Student: How does a binder grip a surface that mixes arginine and lysine charges with exposed methionine, proline and leucine? The target is a DUF4952 domain-containing protein from Pseudomonas, and the design is a 79-residue minibinder.

Target: MSRRISKLLLAVACMFAGCAMAEPRCADFLAKLSDKPQFVEFLQCSQDLDAQGKPFVARYRVKGTDALAAERYLNHRFGLPMLRYICCGWDSTFYSYRDKKTRHWYLLGMGSEETPINTRKAWPQIEYFYLQVSLATEDP

Starting binder: MEIIDMEMSLKEFLEYLKREGMEPEPINANPDRLPKVEGFYVSDEKGNEYVAELDKPVNPDDPEDLKVILKIRLERVND

Co-folded model of the target and the binder:
Amino acid sequence: MSRRISKLLLAVACMFAGCAMAEPRCADFLAKLSDKPQFVEFLQCSQDLDAQGKPFVARYRVKGTDALAAERYLNHRFGLPMLRYICCGWDSTFYSYRDKKTRHWYLLGMGSEETPINTRKAWPQIEYFYLQVSLATEDP
Amino acid sequence: MEIIDMEMSLKEFLEYLKREGMEPEPINANPDRLPKVEGFYVSDEKGNEYVAELDKPVNPDDPEDLKVILKIRLERVND
């Protein structure tokens, strides 16, 4: 009798714990939002207490050999604009993406460090591109 | 061969791709501005892959945008 009641209470507790997963946390946001490609390397997530909105900032890197695939993934999944070579490096415009499930706004960006490499064919010669996904913890 | 810079209308560019046996896949400026595109991923039957970068977003289904003169960089991106 008591063992059967205990198993039923445990199952209910697990259901409650599943429902409590809505609050935002610093995490690998690309992995939570999509089937993140393996070549997109999560580096860290940290909170920037000095920036407006005190956002969680997830940072990533991608080898230049995978950078075209990364650009394509971010455009198809999130709508991130194409990277452009504008004096000294490759950069996308930062893009605001709204996850309909959580209603959170994410700010996404992708770019290289300074490089004389100004063609996509030569992107494999760039060691890393960097991605950033941020989620504000306070309303603007 | 590797990079072709062109200045032509969107219509002329799409006709050029068709003549070259190339298939474009649209690169949208962002979801909120669909159906405008900022470029194309391009492939042919020989396995070549290209990126066409446009200097401004255009809607290929809008007759007025087909007339827009673009600066286009078509770059082969695979080995």

Tutor: It has to repay the cost of stripping water from charged groups while covering the nonpolar ones. All structures and binding changes here are computed predictions, not observations.

Student: The first step changes binder Glu38 to Ile and Asn78 to Tyr. Glu38 lies against target Pro81 and Met82, hydrogen-bonds to the Met82 backbone and forms a salt bridge with Arg84. Asn78 grazes target Lys121.

Tutor: Predicted binding is much weaker, and the binder cannot be placed reliably. Isoleucine cannot supply glutamate's polar bonds, a plausible cause, though either mutation could be responsible.

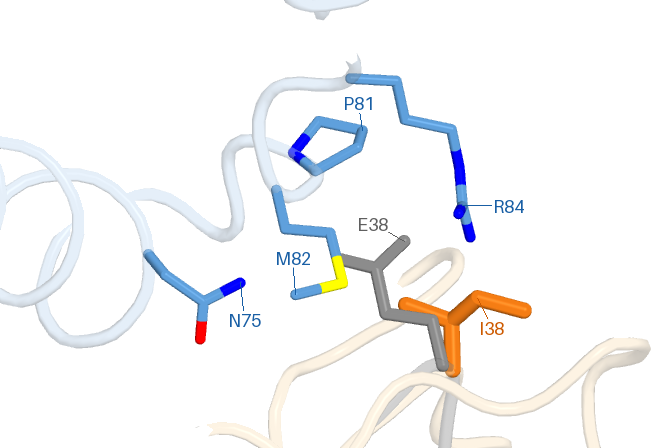
Binder Glu38 to Ile, with the old side chain gray, the new one orange, and target Asn75, Pro81, Met82 and Arg84 blue. These views use one predicted model apiece and draw its polar contacts as dashes; some don't hold up in repeat predictions, and the text doesn't count them.

Student: What about Glu38 to Leu with Glu53 to Trp? Glu53 rests on target Met82 and also pairs with Arg84.

Tutor: Predicted affinity decreases sharply, again without a trustworthy pose. Both acidic partners of Arg84 are gone, and nonpolar bulk probably cannot compensate.

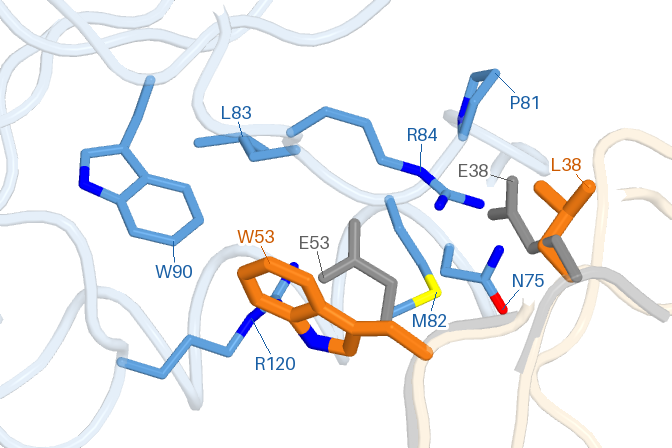
Glu38 to Leu and Glu53 to Trp, overlaid on the parent's pose near target Pro81, Met82 and Arg84.

Student: And Glu75 to Tyr? This fifth-strand glutamate sits against target Thr119 and Arg120 and hydrogen-bonds to the backbone of Arg120 and Lys121.

Tutor: That is predicted to impair binding severely, leaving no dependable placement. A carboxylate can accept hydrogen bonds from neighboring backbone amides, an arrangement a bulky phenol probably cannot reproduce.

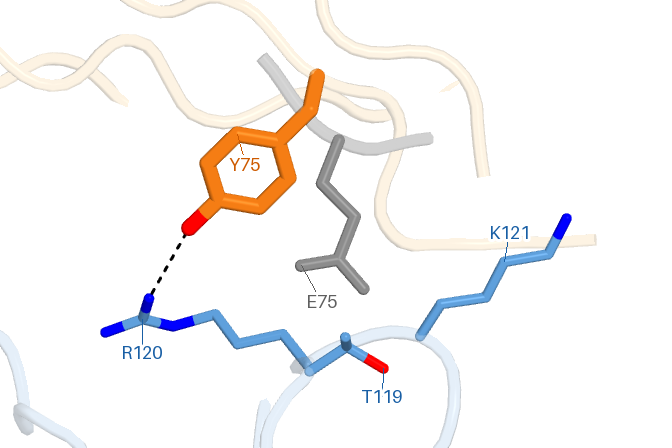
Glu75 to Tyr, beside target Thr119, Arg120 and Lys121.

Student: Next come Ile4 to Lys and Pro31 to Val. Ile4, in the first strand, has no lasting target contact; Pro31, in a loop, leans on target Tyr95.

Tutor: Predicted binding is much stronger, and this becomes the parent for further steps. Neither new residue touches the target steadily, although binder Val77 gains packing against target Arg120. The contacts don't explain so large a gain.

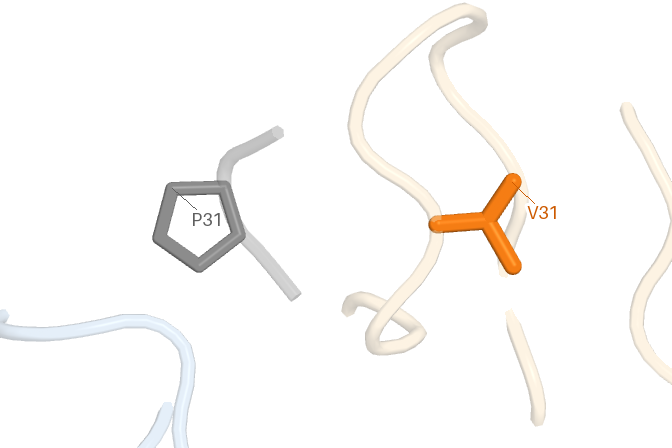
Pro31 to Val, with the old binder overlaid on the new pose.

Student: What does Glu75 to Gln do at that backbone site around target Arg120?

Tutor: Predicted affinity decreases. Gln75 only brushes Thr119 and Arg120, and binder Glu53 loses its packing against target Arg84. Glutamine is nearly the same size, so the charged carboxylate seems to matter.

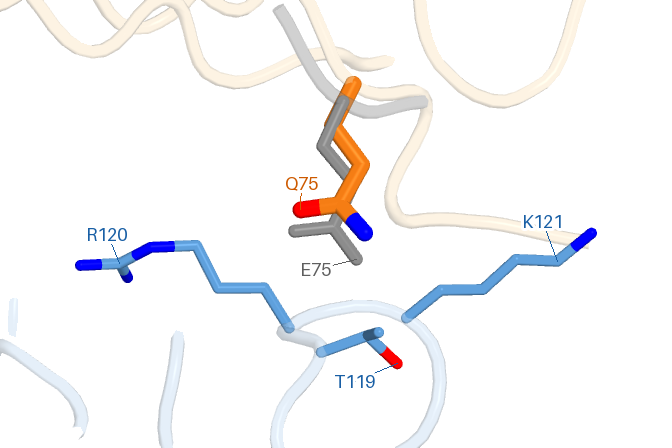
Glu75 to Gln, beside target Thr119, Arg120 and Lys121.

Student: How about Glu25 to Gly with Tyr41 to Leu? Glu25 pairs with target Arg72 and hydrogen-bonds to His76; Tyr41 hydrogen-bonds to target Glu71 and lies along Arg72.

Tutor: Predicted binding is far weaker, and the binder shifts. Gly25 scarcely reaches target Asn75, while Leu41 contacts Glu71, Arg72, Asn75 and Met82. That packing apparently cannot replace the polar bonds, and glycine may also loosen its strand.

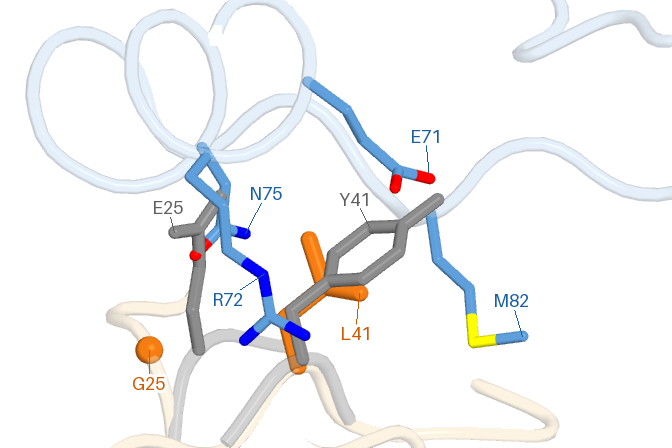
Glu25 to Gly and Tyr41 to Leu, with the old binder overlaid on the new pose near target Glu71, Arg72, Asn75 and Met82.

Student: Then Asn28 to Lys and Asn78 to Ser? The backbone of Asn28, in the second strand, hydrogen-bonds to target Asn75; Asn78 still just grazes Lys121.

Tutor: The pair is predicted to improve binding and joins the parent. Lys28 keeps that bond and adds one to the target's His76 backbone, while Ser78 bonds to Lys121 through its own backbone. Either addition could account for the gain.

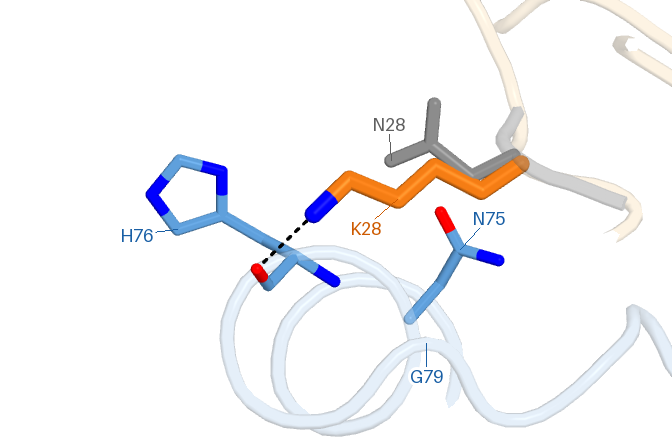
Asn28 to Lys, beside target Asn75, His76 and Gly79.

Student: Suppose we change Lys28 to Phe and Glu38 to Asn, altering the partners of target His76 and Arg84?

Tutor: Predicted binding is weaker. Phe28 keeps the Asn75 bond but packs against His76 instead of bonding to it, and Asn38 retains only Met82 packing. Binder Glu25 and Pro26 gain bonds to His76, seemingly too little to offset losses that include a salt bridge.

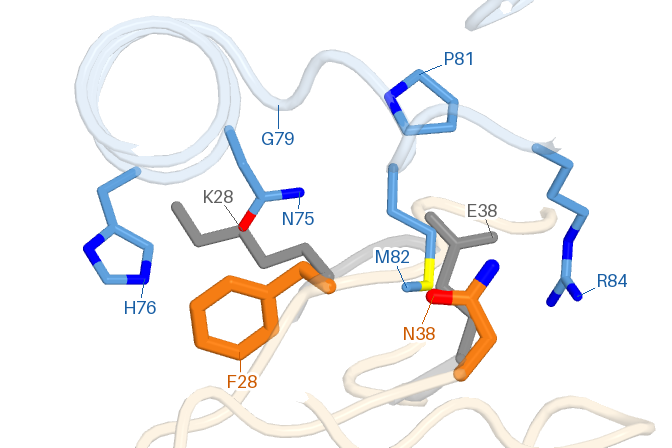
Lys28 to Phe and Glu38 to Asn, near target Asn75, His76, Met82 and Arg84.

Student: And Ser43 to Lys, at a third-strand position without steady target contact?

Tutor: Predicted affinity is essentially unchanged, so the parent stays. Lysine finds no partner either, which probably explains the indifference.

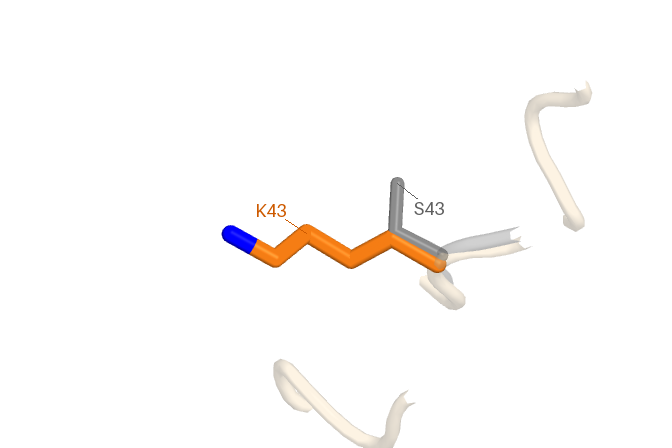
Ser43 to Lys on the binder.

Student: Leu34, in a loop, also lacks a regular target partner. What happens with Leu34 to Tyr?

Tutor: It is predicted to impair binding. Tyr34 makes no lasting contact, so the interface offers no explanation; an effect on the loop's shape is possible.

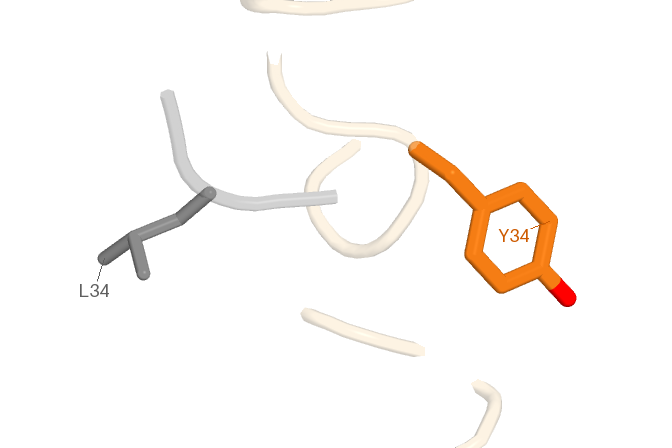
Leu34 to Tyr, with the old binder overlaid on the new pose.

Student: What of Ala52 to Ser with Glu75 to Met? Ala52 skims target Met82, and Glu75 holds the backbone of Arg120 and Lys121.

Tutor: Predicted affinity decreases greatly. Ser52 has no stable contact and Met75 hardly meets Arg120. Binder Asn30 trades target Gly79 for Pro81, which Glu38 stops covering. Losing the carboxylate fits the other results at position 75, though Ser52 may contribute.

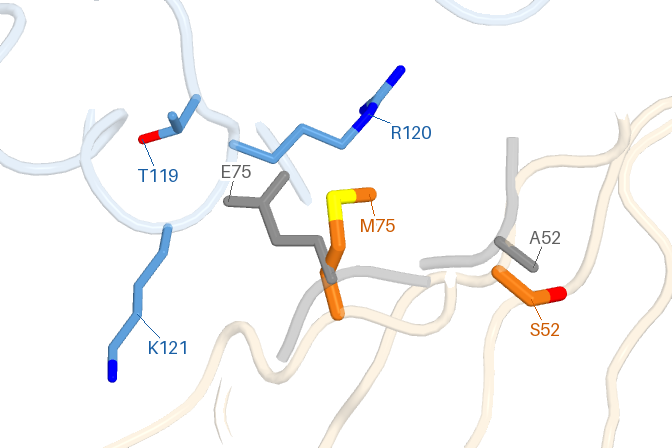
Ala52 to Ser and Glu75 to Met, with target Thr119, Arg120 and Lys121.

Student: And Leu54 to Arg? This fourth-strand leucine bonds to target Arg84 through its backbone.

Tutor: Predicted binding is much weaker. The bond disappears, leaving Arg54 in marginal contact with Arg84. Binder Lys28 and Asn30 also lose their bonds to target His76 and Gly79. Repulsion between the arginines may be responsible: even a backbone contact can depend on its side chain.

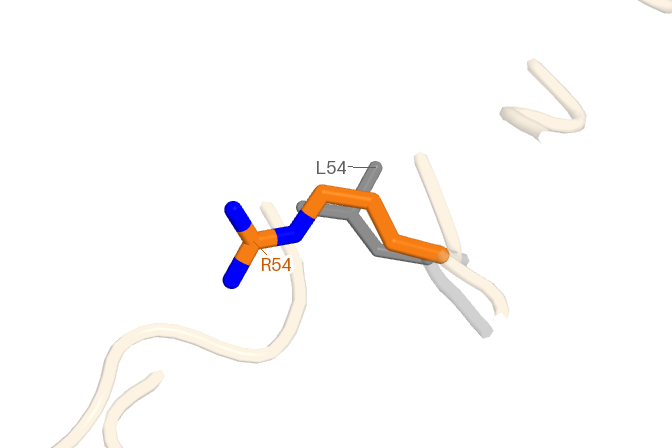
Leu54 to Arg on the binder.

Student: How do Lys28 to Leu and Arg76 to Tyr fare? Lys28 bonds to target Asn75 and His76, while binder Arg76 sits near the similarly charged target Lys121.

Tutor: Together they are predicted to impair binding greatly. Tyr76 rests against Lys121, and Leu28 keeps only the backbone bond to Asn75. Losing the His76 bond may outweigh any relief from repulsion, but the two effects cannot be separated.

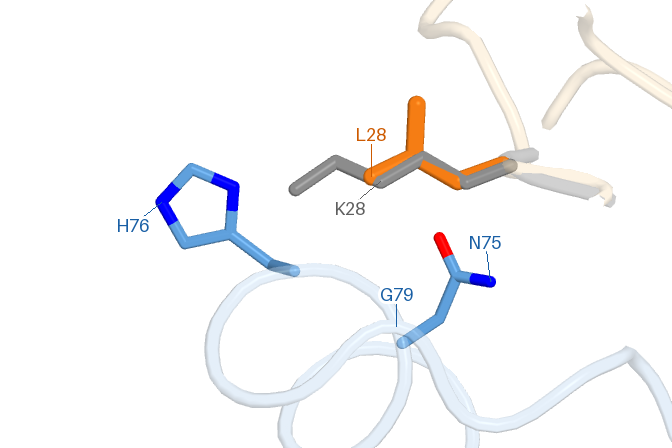
Lys28 to Leu, beside target Asn75, His76 and Gly79.

Student: What about Ala29 to Tyr? The alanine, in the second strand, only just reaches target Pro81.

Tutor: Predicted affinity increases, making this the parent. Tyr29 packs against Pro81, and Lys28 engages target Asn75 and His76 more fully, although Asn30 lets go of Gly79. Aromatic rings sit well against proline, which likely helps.

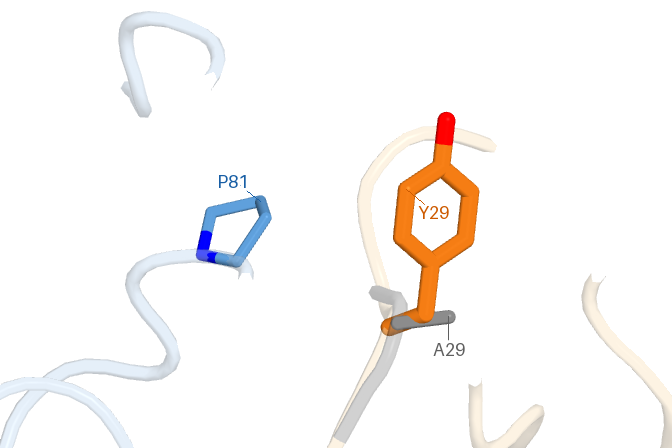
Ala29 to Tyr, beside target Pro81.

Student: Then Lys28 to Thr and Ser78 to Trp? Lys28 now both packs and bonds at target Asn75 and His76; Ser78 has its backbone bond to Lys121.

Tutor: Predicted binding is far weaker. Thr28 retains only its backbone bond, and Trp78 exchanges the Lys121 bond for contact with target Leu68. Binder Glu49 gains a salt bridge to Arg72, but the lost bonds and packing probably count for more.

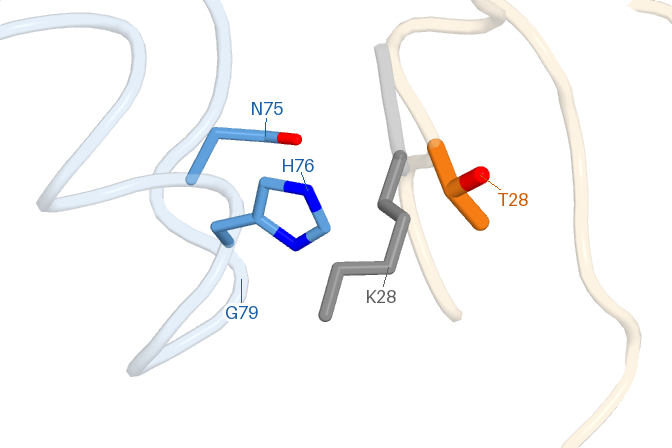
Lys28 to Thr, beside target Asn75, His76 and Gly79.

Student: And Asn30 to His with Glu49 to Arg? In the parent, they lightly touch target Tyr95 and Arg72, respectively.

Tutor: Predicted affinity decreases steeply. His30 settles against Tyr95, Arg49 has no steady partner, and Lys28 loses its bonds to the target backbone. A positive charge near Arg72 may be unfavorable, though His30 could also disturb the neighboring strand.

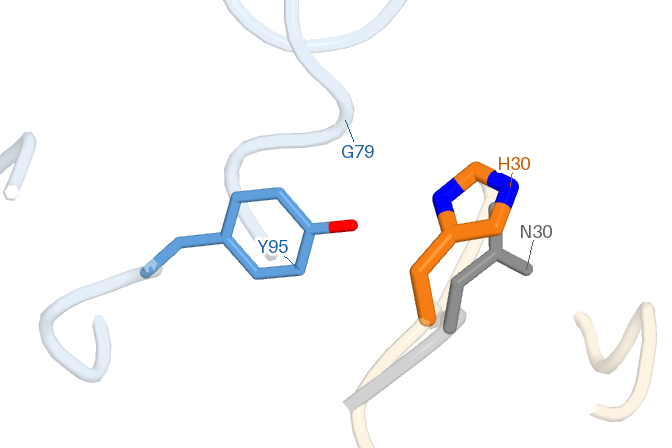
Asn30 to His, beside target Gly79 and Tyr95.

Student: Which design comes out best overall?

Tutor: The one carrying Ile4 to Lys, Asn28 to Lys, Ala29 to Tyr, Pro31 to Val and Asn78 to Ser. Its predicted binding is much stronger than the starting design's, with a confidently modelled interface.

Final binder: MEIKDMEMSLKEFLEYLKREGMEPEPIKYNVDRLPKVEGFYVSDEKGNEYVAELDKPVNPDDPEDLKVILKIRLERVSD

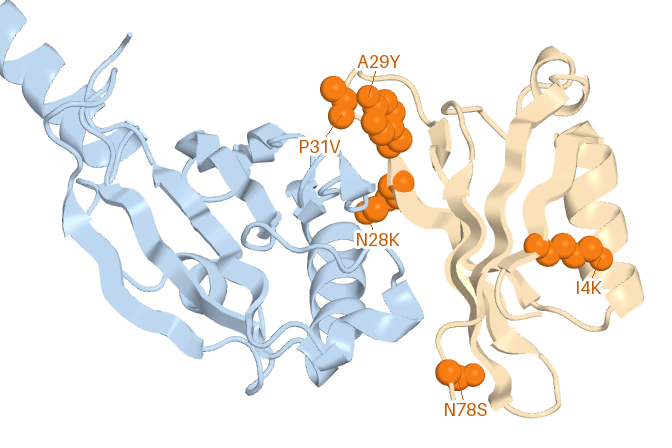
The final complex, with the target pale blue, the binder pale orange and the mutated side chains as orange spheres.

Student: So what does this target want from a binder?

Tutor: The predictions favor acidic side chains facing its basic ones: binder Glu38 and Glu53 at target Arg84, Glu25 at Arg72, and Glu2 at Lys121, though none is tested alone. The clearest case for a carboxylate is Glu75, at the backbone of target Arg120 and Lys121.

Around these, they favor aromatic or aliphatic packing: binder Tyr29 on target Pro81, Ile27 on Met82, Tyr41 along Glu71 and Arg72, Val77 on Leu68 and Arg120, and, in the final model, Val31 on Tyr95. They also favor lysine at binder position 28, reaching the backbone of target Asn75 and His76, with backbone bonds from binder Leu54 and Ser78.

They argue against trading interface glutamates for neutral residues, placing arginine at binder position 54, or giving up hydrogen bonds for extra nonpolar contact.